Interviewer: How does the starting design, a 75-residue minibinder, sit on its target, TolA from an unclassified Thiocapsa?

Target: MAEIEERRLVEELAQESIEQEARRLAEEDAQRRLAAEEAQRTREDDMLSSLASEQLAREADRYVPVIRDKVRQFWVRPPATGRDLATVVSVRLIPGGDVVPNSVRVVQSSGNTAFDQSVVAAINQASPLPVPSGPVFERFREFNFTFRP

Starting binder: MPYDFKRFKLVLPNGSEVELNPENFELEIDENGDVTELVVKVDDFEIHLPFPGYTGEVEYDEDEDTLTVYVRKKQ

Here is the predicted structure of the unmutated complex.
Amino acid sequence: MAEIEERRLVEELAQESIEQEARRLAEEDAQRRLAAEEAQRTREDDMLSSLASEQLAREADRYVPVIRDKVRQFWVRPPATGRDLATVVSVRLIPGGDVVPNSVRVVQSSGNTAFDQSVVAAINQASPLPVPSGPVFERFREFNFTFRP
Amino acid sequence: MPYDFKRFKLVLPNGSEVELNPENFELEIDENGDVTELVVKVDDFEIHLPFPGYTGEVEYDEDEDTLTVYVRKKQ
Repeated sequence: MAEIEERRLVEELAQESIEQEARRLAEEDAQRRLAAEEAQRTREDDMLSSLASEQLAREADRYVPVIRDKVRQFWVRPPATGRDLATVVSVRLIPGGDVVPNSVRVVQSSGNTAFDQSVVAAINQASPLPVPSGPVFERFREFNFTFRP
Repeated sequence: MPYDFKRFKLVLPNGSEVELNPENFELEIDENGDVTELVVKVDDFEIHLPFPGYTGEVEYDEDEDTLTVYVRKKQ
């Protein structure tokens, strides 16, 4: 009677220990899977953001000189334009490079209204601006543009 | 940029490097270390392209006269 009951108690404690270890291992596996999923998302995000940033730099190096040349082609220099002027304008584009109507806005005047307006006119007349296609276009969709004589 | 340097590099989040001409490129980083714009300069032009979502840590190597910006995605 006492020997049988003692044996049963030992078996119950052993069973509880096995079950406790199984739960611990299951929790460790779950934590490992969550960490692995998060690490994979981070690597994917890093790869995508790095490719996008690299592509932006490459496309900017390619397209900005062409944009400059086109805007300057349409720029009509006002009389008595000094050399130390700079105007900052905001420009908004749609895909393909068309300038959104009425979107070219002087955000920082040069102090010379005729010069400022000559830049606004040049940008509108240069529409469409040469811009990249695909996702990288979104970085060209709206930007500030500084022009100097 | 606080230095007069000969070479300009970006180290991207995946560890790849992009070398940019310092006469034509600047990276604007605010007081919190957040990257705000990629500035592209061509003679009489500057275009300020939005570059949100990153931090930039600046490192200057005197021996190579190189400015390196380590770009990390913001958490």

Designer: Every structure and binding change here comes from a computed prediction of the interface, not a measurement. The binder's strand from F45 to P50 pairs with a target strand through backbone hydrogen bonds to N144 and T146. Binder F45, I47 and L49 cover a hydrophobic patch that includes target V64, I67, F143 and F145. Binder D43 and D44 meet target arginines, while binder L12, P13, N14, F51 and Y54 lie along a target helix.

Interviewer: The first step is N14D+H48R. Binder loop residue N14 hydrogen-bonds to target S50, and H48 pairs its backbone with target N144. Is this variant predicted to improve on the start?

Designer: Yes, an improvement, and it becomes the current lead. Both contacts persist and D14 also touches target D46, although binder E46 loses its salt bridge to target R148. These contacts don't explain the gain, and neither swap can be credited alone.

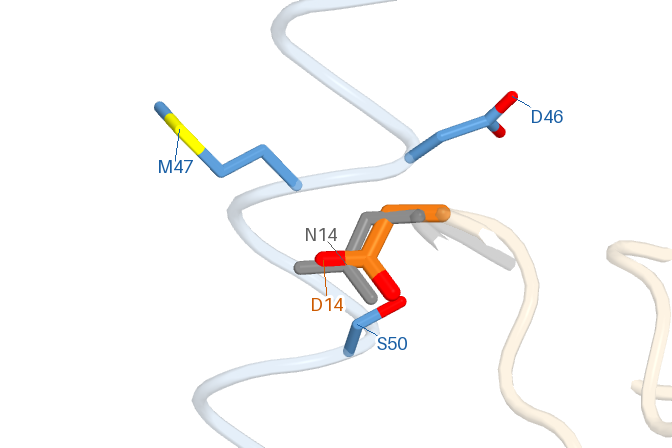
N14D near target D46, M47 and S50, with the old side chain gray, the new one orange and target residues blue. Throughout, dashed lines are the polar contacts of just the one model drawn; the description keeps to bonds found in a majority of the models.

Interviewer: D14I+K73L replaces that aspartate at target S50 and a strand lysine that touches target S49 and salt-bridges to target D45. What's the predicted binding outcome?

Designer: No meaningful shift, so the lead stands. I14 rests against target M47 and S50, keeping the backbone hydrogen bond, and L73 keeps the lysine's neighbours without the bridge. The lost polar interactions may be minor, or offset by hydrophobic contact.

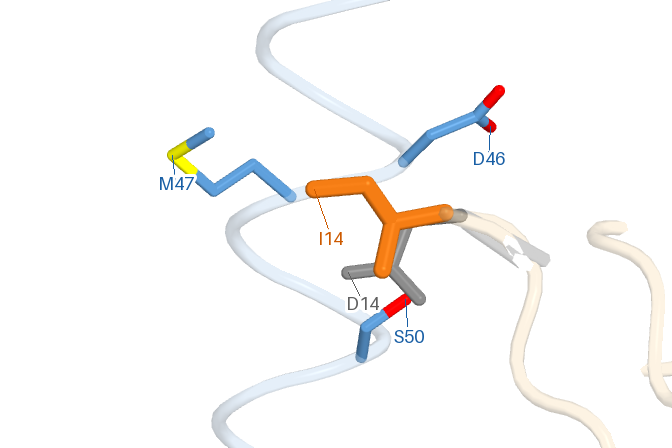
D14I beside target D46, M47 and S50.

Interviewer: P50E alters the end of the pairing strand, where the proline's backbone hydrogen-bonds to target R139. Is it expected to increase affinity?

Designer: No, a decrease is expected. E50 only grazes R139, and the hydrogen bond is gone. Opposite charges look attractive, but proline's rigid ring probably holds the backbone where the arginine can reach it.

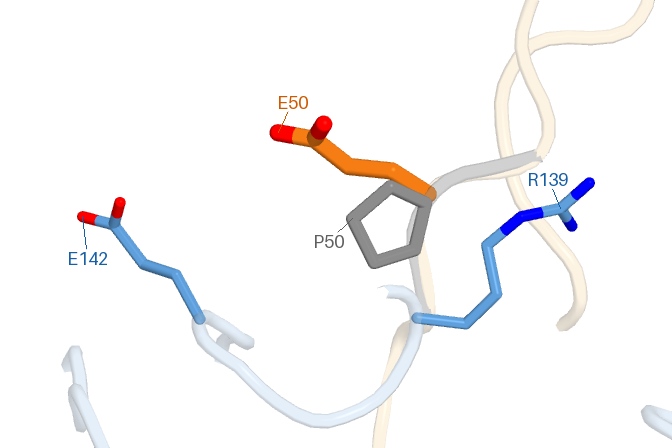
P50E with target R139 and E142.

Interviewer: In S16F+F45W, the strand serine only brushes target S50, while F45 nestles among target I67, R68, V71, F145 and F147. Briefly, the prediction for binding?

Designer: Greatly impaired. F16 reaches target E54. W45 leaves target I67 and extends to R72 and R148, and binder D44 loses both salt bridges. The larger ring may disrupt that charged cluster, though S16F could share the blame.

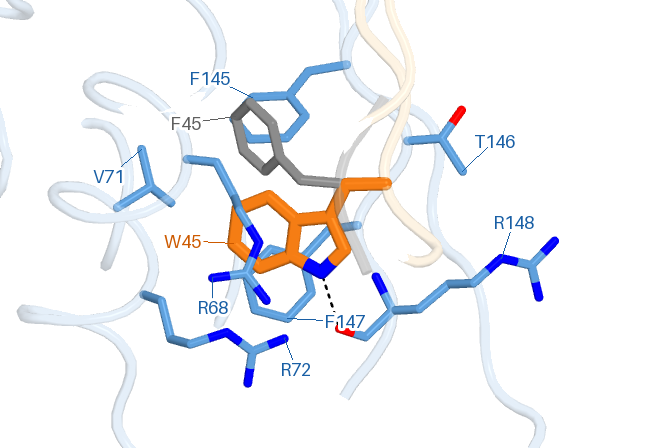
F45W among target R68, V71, R72, F145, F147 and R148.

Interviewer: D14R+Y54G changes the aspartate bonded to target S50 and a strand tyrosine that leans on target S49 and hydrogen-bonds to S53. Is it a predicted gain or a liability?

Designer: A liability. R14 leaves S50 for target R43, D46 and M47, and G54 makes no lasting contact. Giving up two holds on the helix plausibly explains it, but their costs can't be separated.

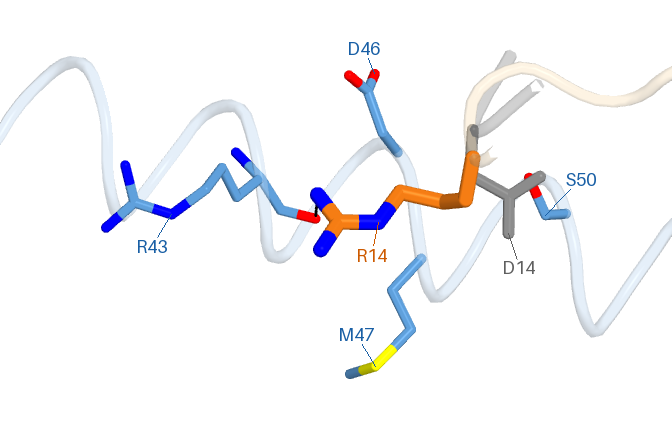
D14R with target R43, D46, M47 and S50.

Interviewer: P13R replaces a loop proline lying against target D46 and S50. Going by the prediction, would it be worth keeping?

Designer: No, binding declines sharply. The binder can't be placed reliably, so there are no new contacts to interpret. Proline may set a loop shape that flexible arginine cannot hold, even with an acidic target residue nearby.

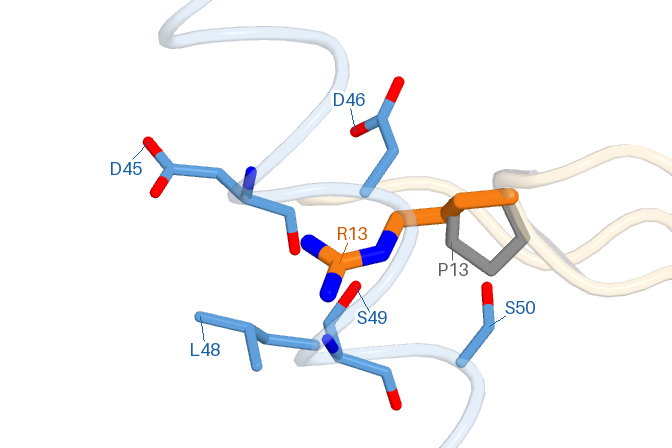
P13R laid onto the earlier design's pose, near target D45, D46, S49 and S50.

Interviewer: F45L+L49M changes two pairing-strand residues, F45 in its largely hydrophobic site and L49 against target F140 and F143. Is it predicted to improve on the current lead?

Designer: No, it's a long way backward, again without a trustworthy bound arrangement. Both replacements are hydrophobic, so that property alone seems insufficient. Shape may matter, though it's unclear at which position.

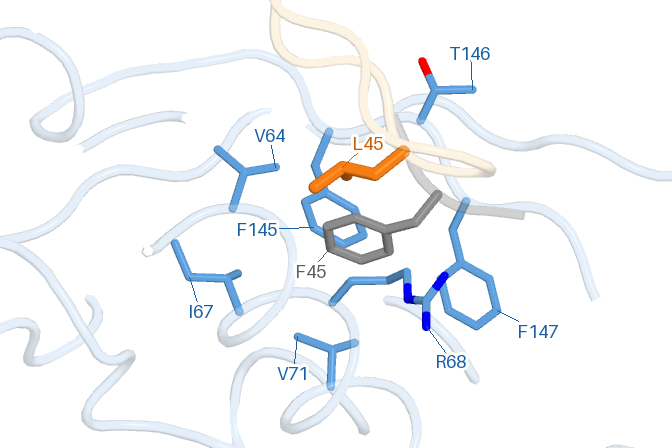
F45L amid target V64, I67, R68, V71, F145 and F147.

Interviewer: Y54P removes the tyrosine that meets target S49 and S53. What's the modelled outcome for binding?

Designer: A large reduction. P54 has no stable target contact, and binder P52 takes over from F51 against target S53. Proline lacks the aromatic ring and hydroxyl, as glycine did, and may also distort the strand.

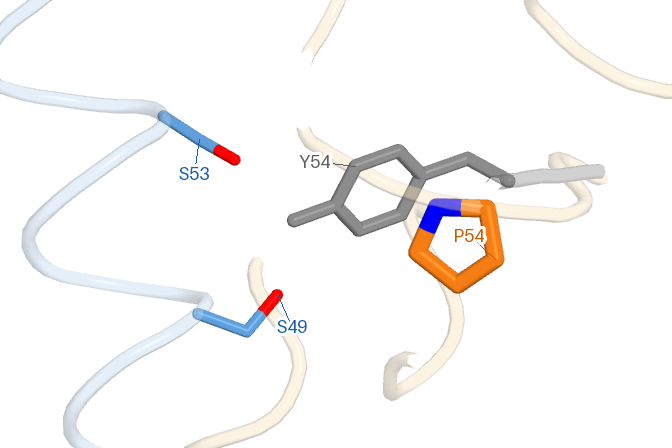
Y54P beside target S49 and S53.

Interviewer: D14P+F25W replaces the aspartate at target S50 and a strand phenylalanine resting on target D61. Should we expect higher affinity?

Designer: No, a large decrease is expected. W25 shifts to target A57 and A60, while binder P14 and P13 both come away from the target. Consecutive prolines may bend the loop unfavorably, but the tryptophan's part isn't isolated.

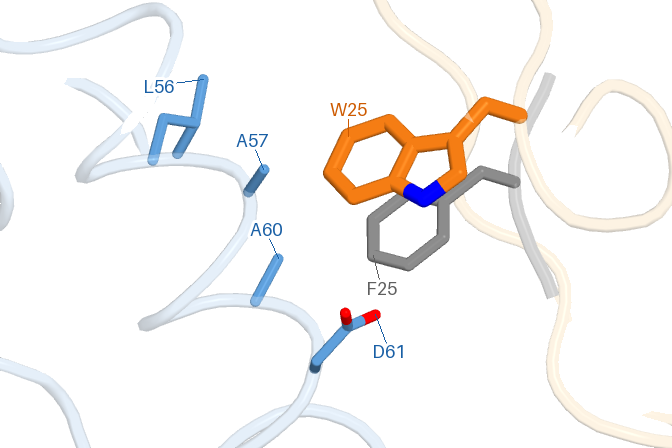
F25W near target L56, A57, A60 and D61.

Interviewer: F45D puts an acid where the ring contacts target I67, R68, V71, F145 and F147. In short, its predicted effect on binding?

Designer: It improves it, and joins N14D+H48R in the current lead. Binder D45 salt-bridges to target R68 and R72, taking over from binder D44, and hydrogen-bonds to the backbone of target R148. It still touches target F145. The site is rimmed by arginines, and pairing with them apparently outweighs the lost hydrophobic contact.

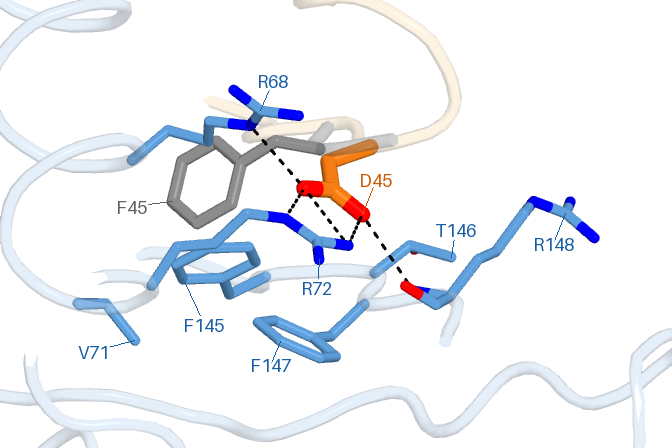
F45D among target R68, V71, R72, F145, F147 and R148.

Interviewer: L12M+F25M changes two strand residues, L12 now touching target S50, S53 and E54, and F25 touching D61. Is it predicted to help or hurt?

Designer: Neither, so it isn't carried forward. M12 lets go of target E54, and M25 adds target A60. Binder P13 loses its contacts, but binder S16 and N21 gain hydrogen bonds to target S50 and D61, respectively. The gains and losses may cancel.

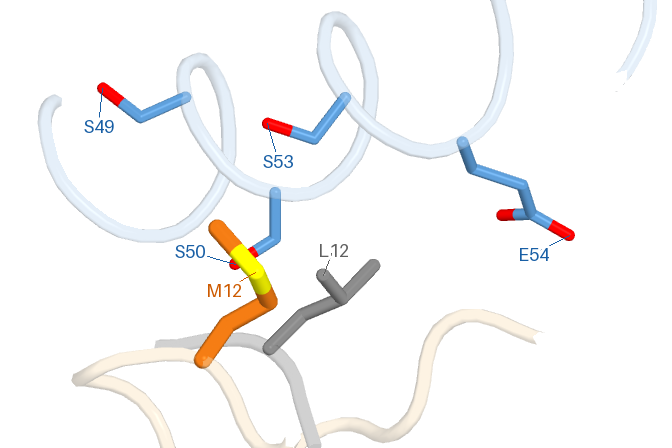
L12M with target S49, S50, S53 and E54.

Interviewer: V71Q changes the binder's own V71, a strand residue with no consistent target contact. Would the prediction justify keeping it?

Designer: No, binding falls steeply. Q71 doesn't engage the target either, and the only loss is binder V42's contact with target V64, which hardly explains it. Valine suits strands and may support the binder's fold.

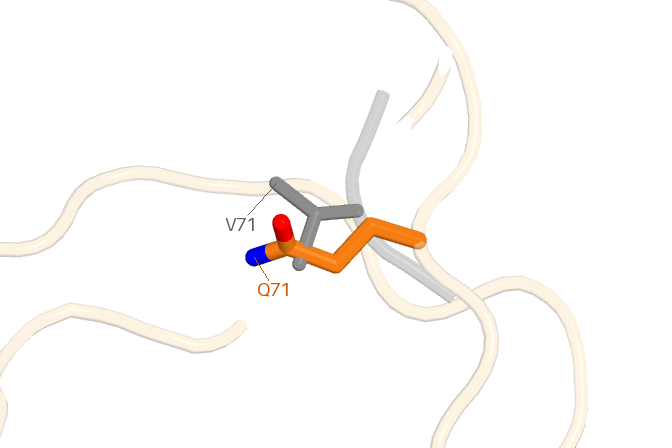
V71Q on the binder, with no target residue close enough to draw.

Interviewer: E37S shortens a strand glutamate that just skims target N144. Is this a predicted improvement on the current lead?

Designer: No, roughly equal, and the lead stays. S37 sits clear of the target, binder R48 gains a hydrogen bond to target T146, and binder V42 again loses target V64. The glutamate probably contributes little.

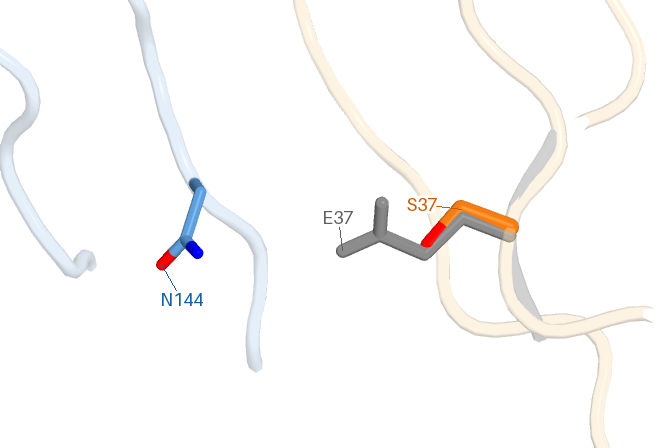
E37S near target N144.

Interviewer: In I47M+F51Q, pairing-strand I47 sits among target V64, I67, F143 and F145, and loop F51 lies against target S53, L56 and R139. What's the computed outcome?

Designer: A large reduction in binding, with no dependable placement of the binder. Trading a branched side chain for a flexible one and a ring for a polar amide could loosen the hydrophobic centre. Either swap might be responsible.

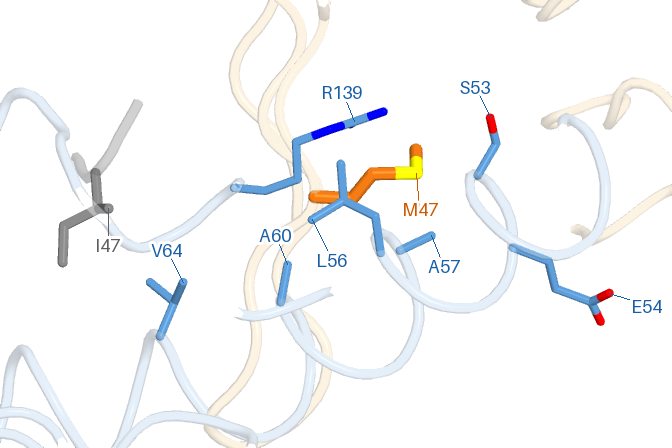
I47M laid onto the earlier design's pose, with target S53, L56, A57, A60, V64 and R139.

Interviewer: R48H+V71Q restores histidine where the arginine's backbone pairs with target N144, and again replaces the binder valine that lacks target contacts. Is affinity expected to rise?

Designer: No, it's expected to drop heavily. H48 keeps the pairing and adds a hydrogen bond to target T146. Q71 grazes target S53, which binder L12 no longer touches. V71Q alone is similarly damaging, so this says little about histidine versus arginine.

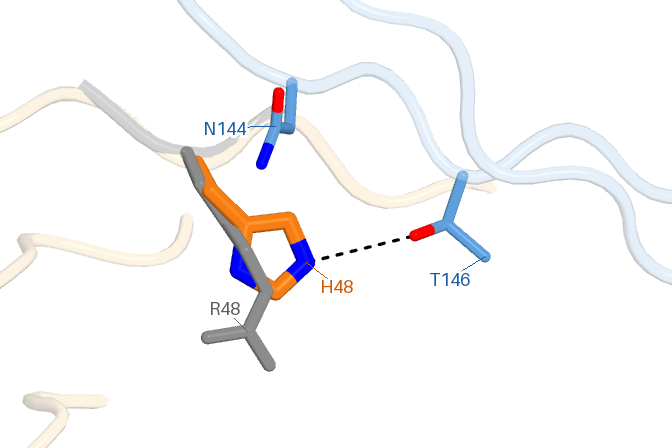
R48H beside target N144 and T146.

Interviewer: L12M+D43G changes the leucine on target S50, S53 and E54, plus a loop aspartate salt-bridged to target R68. Briefly, what happens to predicted binding?

Designer: It's impaired. G43 scarcely reaches R68, M12 keeps only S53, and binder D14 comes near the like charge of target E54. Since L12M is tolerated alongside F25M, the lost salt bridge is the likelier cause, though that isn't established.

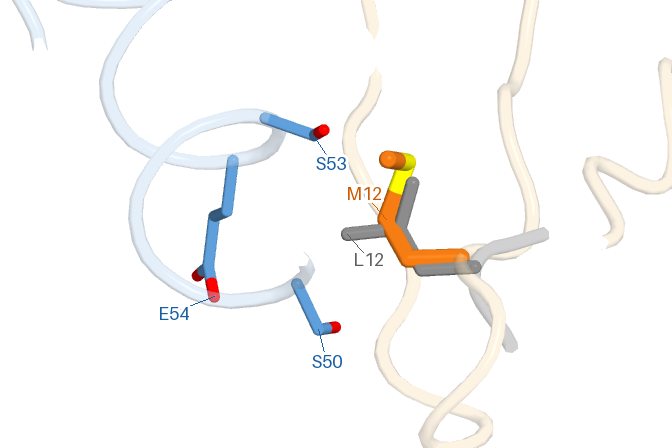
L12M near target S50, S53 and E54.

Interviewer: R72K changes the binder's R72, a strand residue with no sustained target contact. A predicted benefit or a liability?

Designer: Neither; it's neutral and isn't adopted. K72 also stays off the target, and binder V42 loses target V64 at no apparent cost. Keeping the charge away from the interface probably disturbs little.

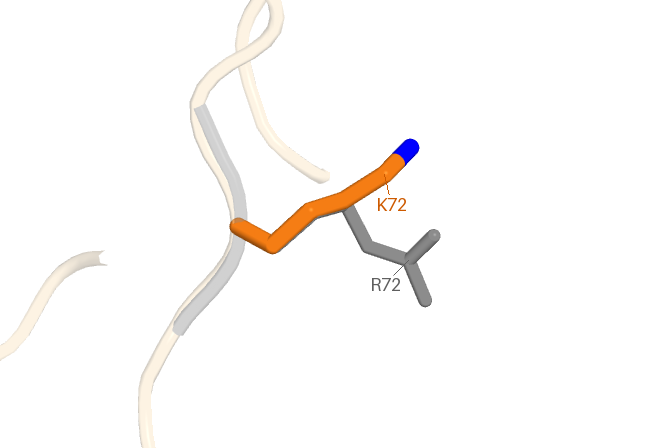
R72K on the binder, with no target residue near enough to draw.

Interviewer: Which design comes out best overall?

Designer: The one carrying N14D+H48R+F45D. It is predicted to bind far better than the start, with a confidently modelled interface.

Final binder: MPYDFKRFKLVLPDGSEVELNPENFELEIDENGDVTELVVKVDDDEIRLPFPGYTGEVEYDEDEDTLTVYVRKKQ

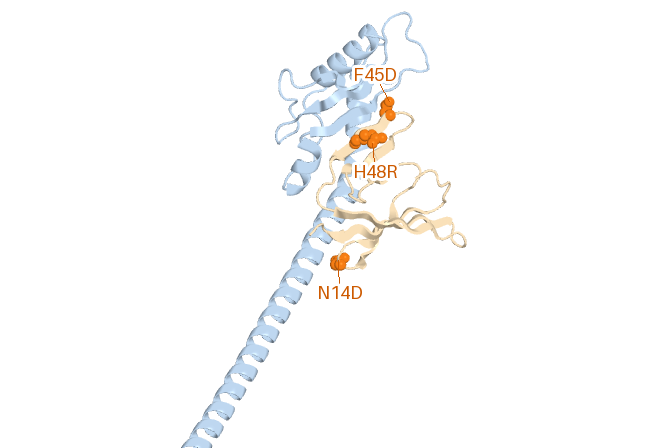
The whole final complex, with the target pale blue, the binder pale orange and side chains that differ from the start as orange spheres.

Interviewer: So what does this target want from a binder?

Designer: The predictions favor a strand whose backbone, at binder positions 46 and 48, pairs with target T146 and N144. Beside it they favor hydrophobic I47, L49 and F51 over the target's nonpolar patch, though those positions change only in paired swaps. At one end, target R68 and R72 suit short acidic side chains: aspartate at binder 45 is the one isolated gain, and D43 probably helps. At the other, binder P13 and Y54 appear to secure the helix around target S50, while binder P50 seems to present its backbone to target R139.

The predictions argue against replacing those prolines with long charged residues, stripping away Y54's side chain, or putting glutamine at binder 71, even though that position lies off the interface. Tryptophan at binder 25 or 45 and proline at 14 are also suspect, although each comes with a second swap.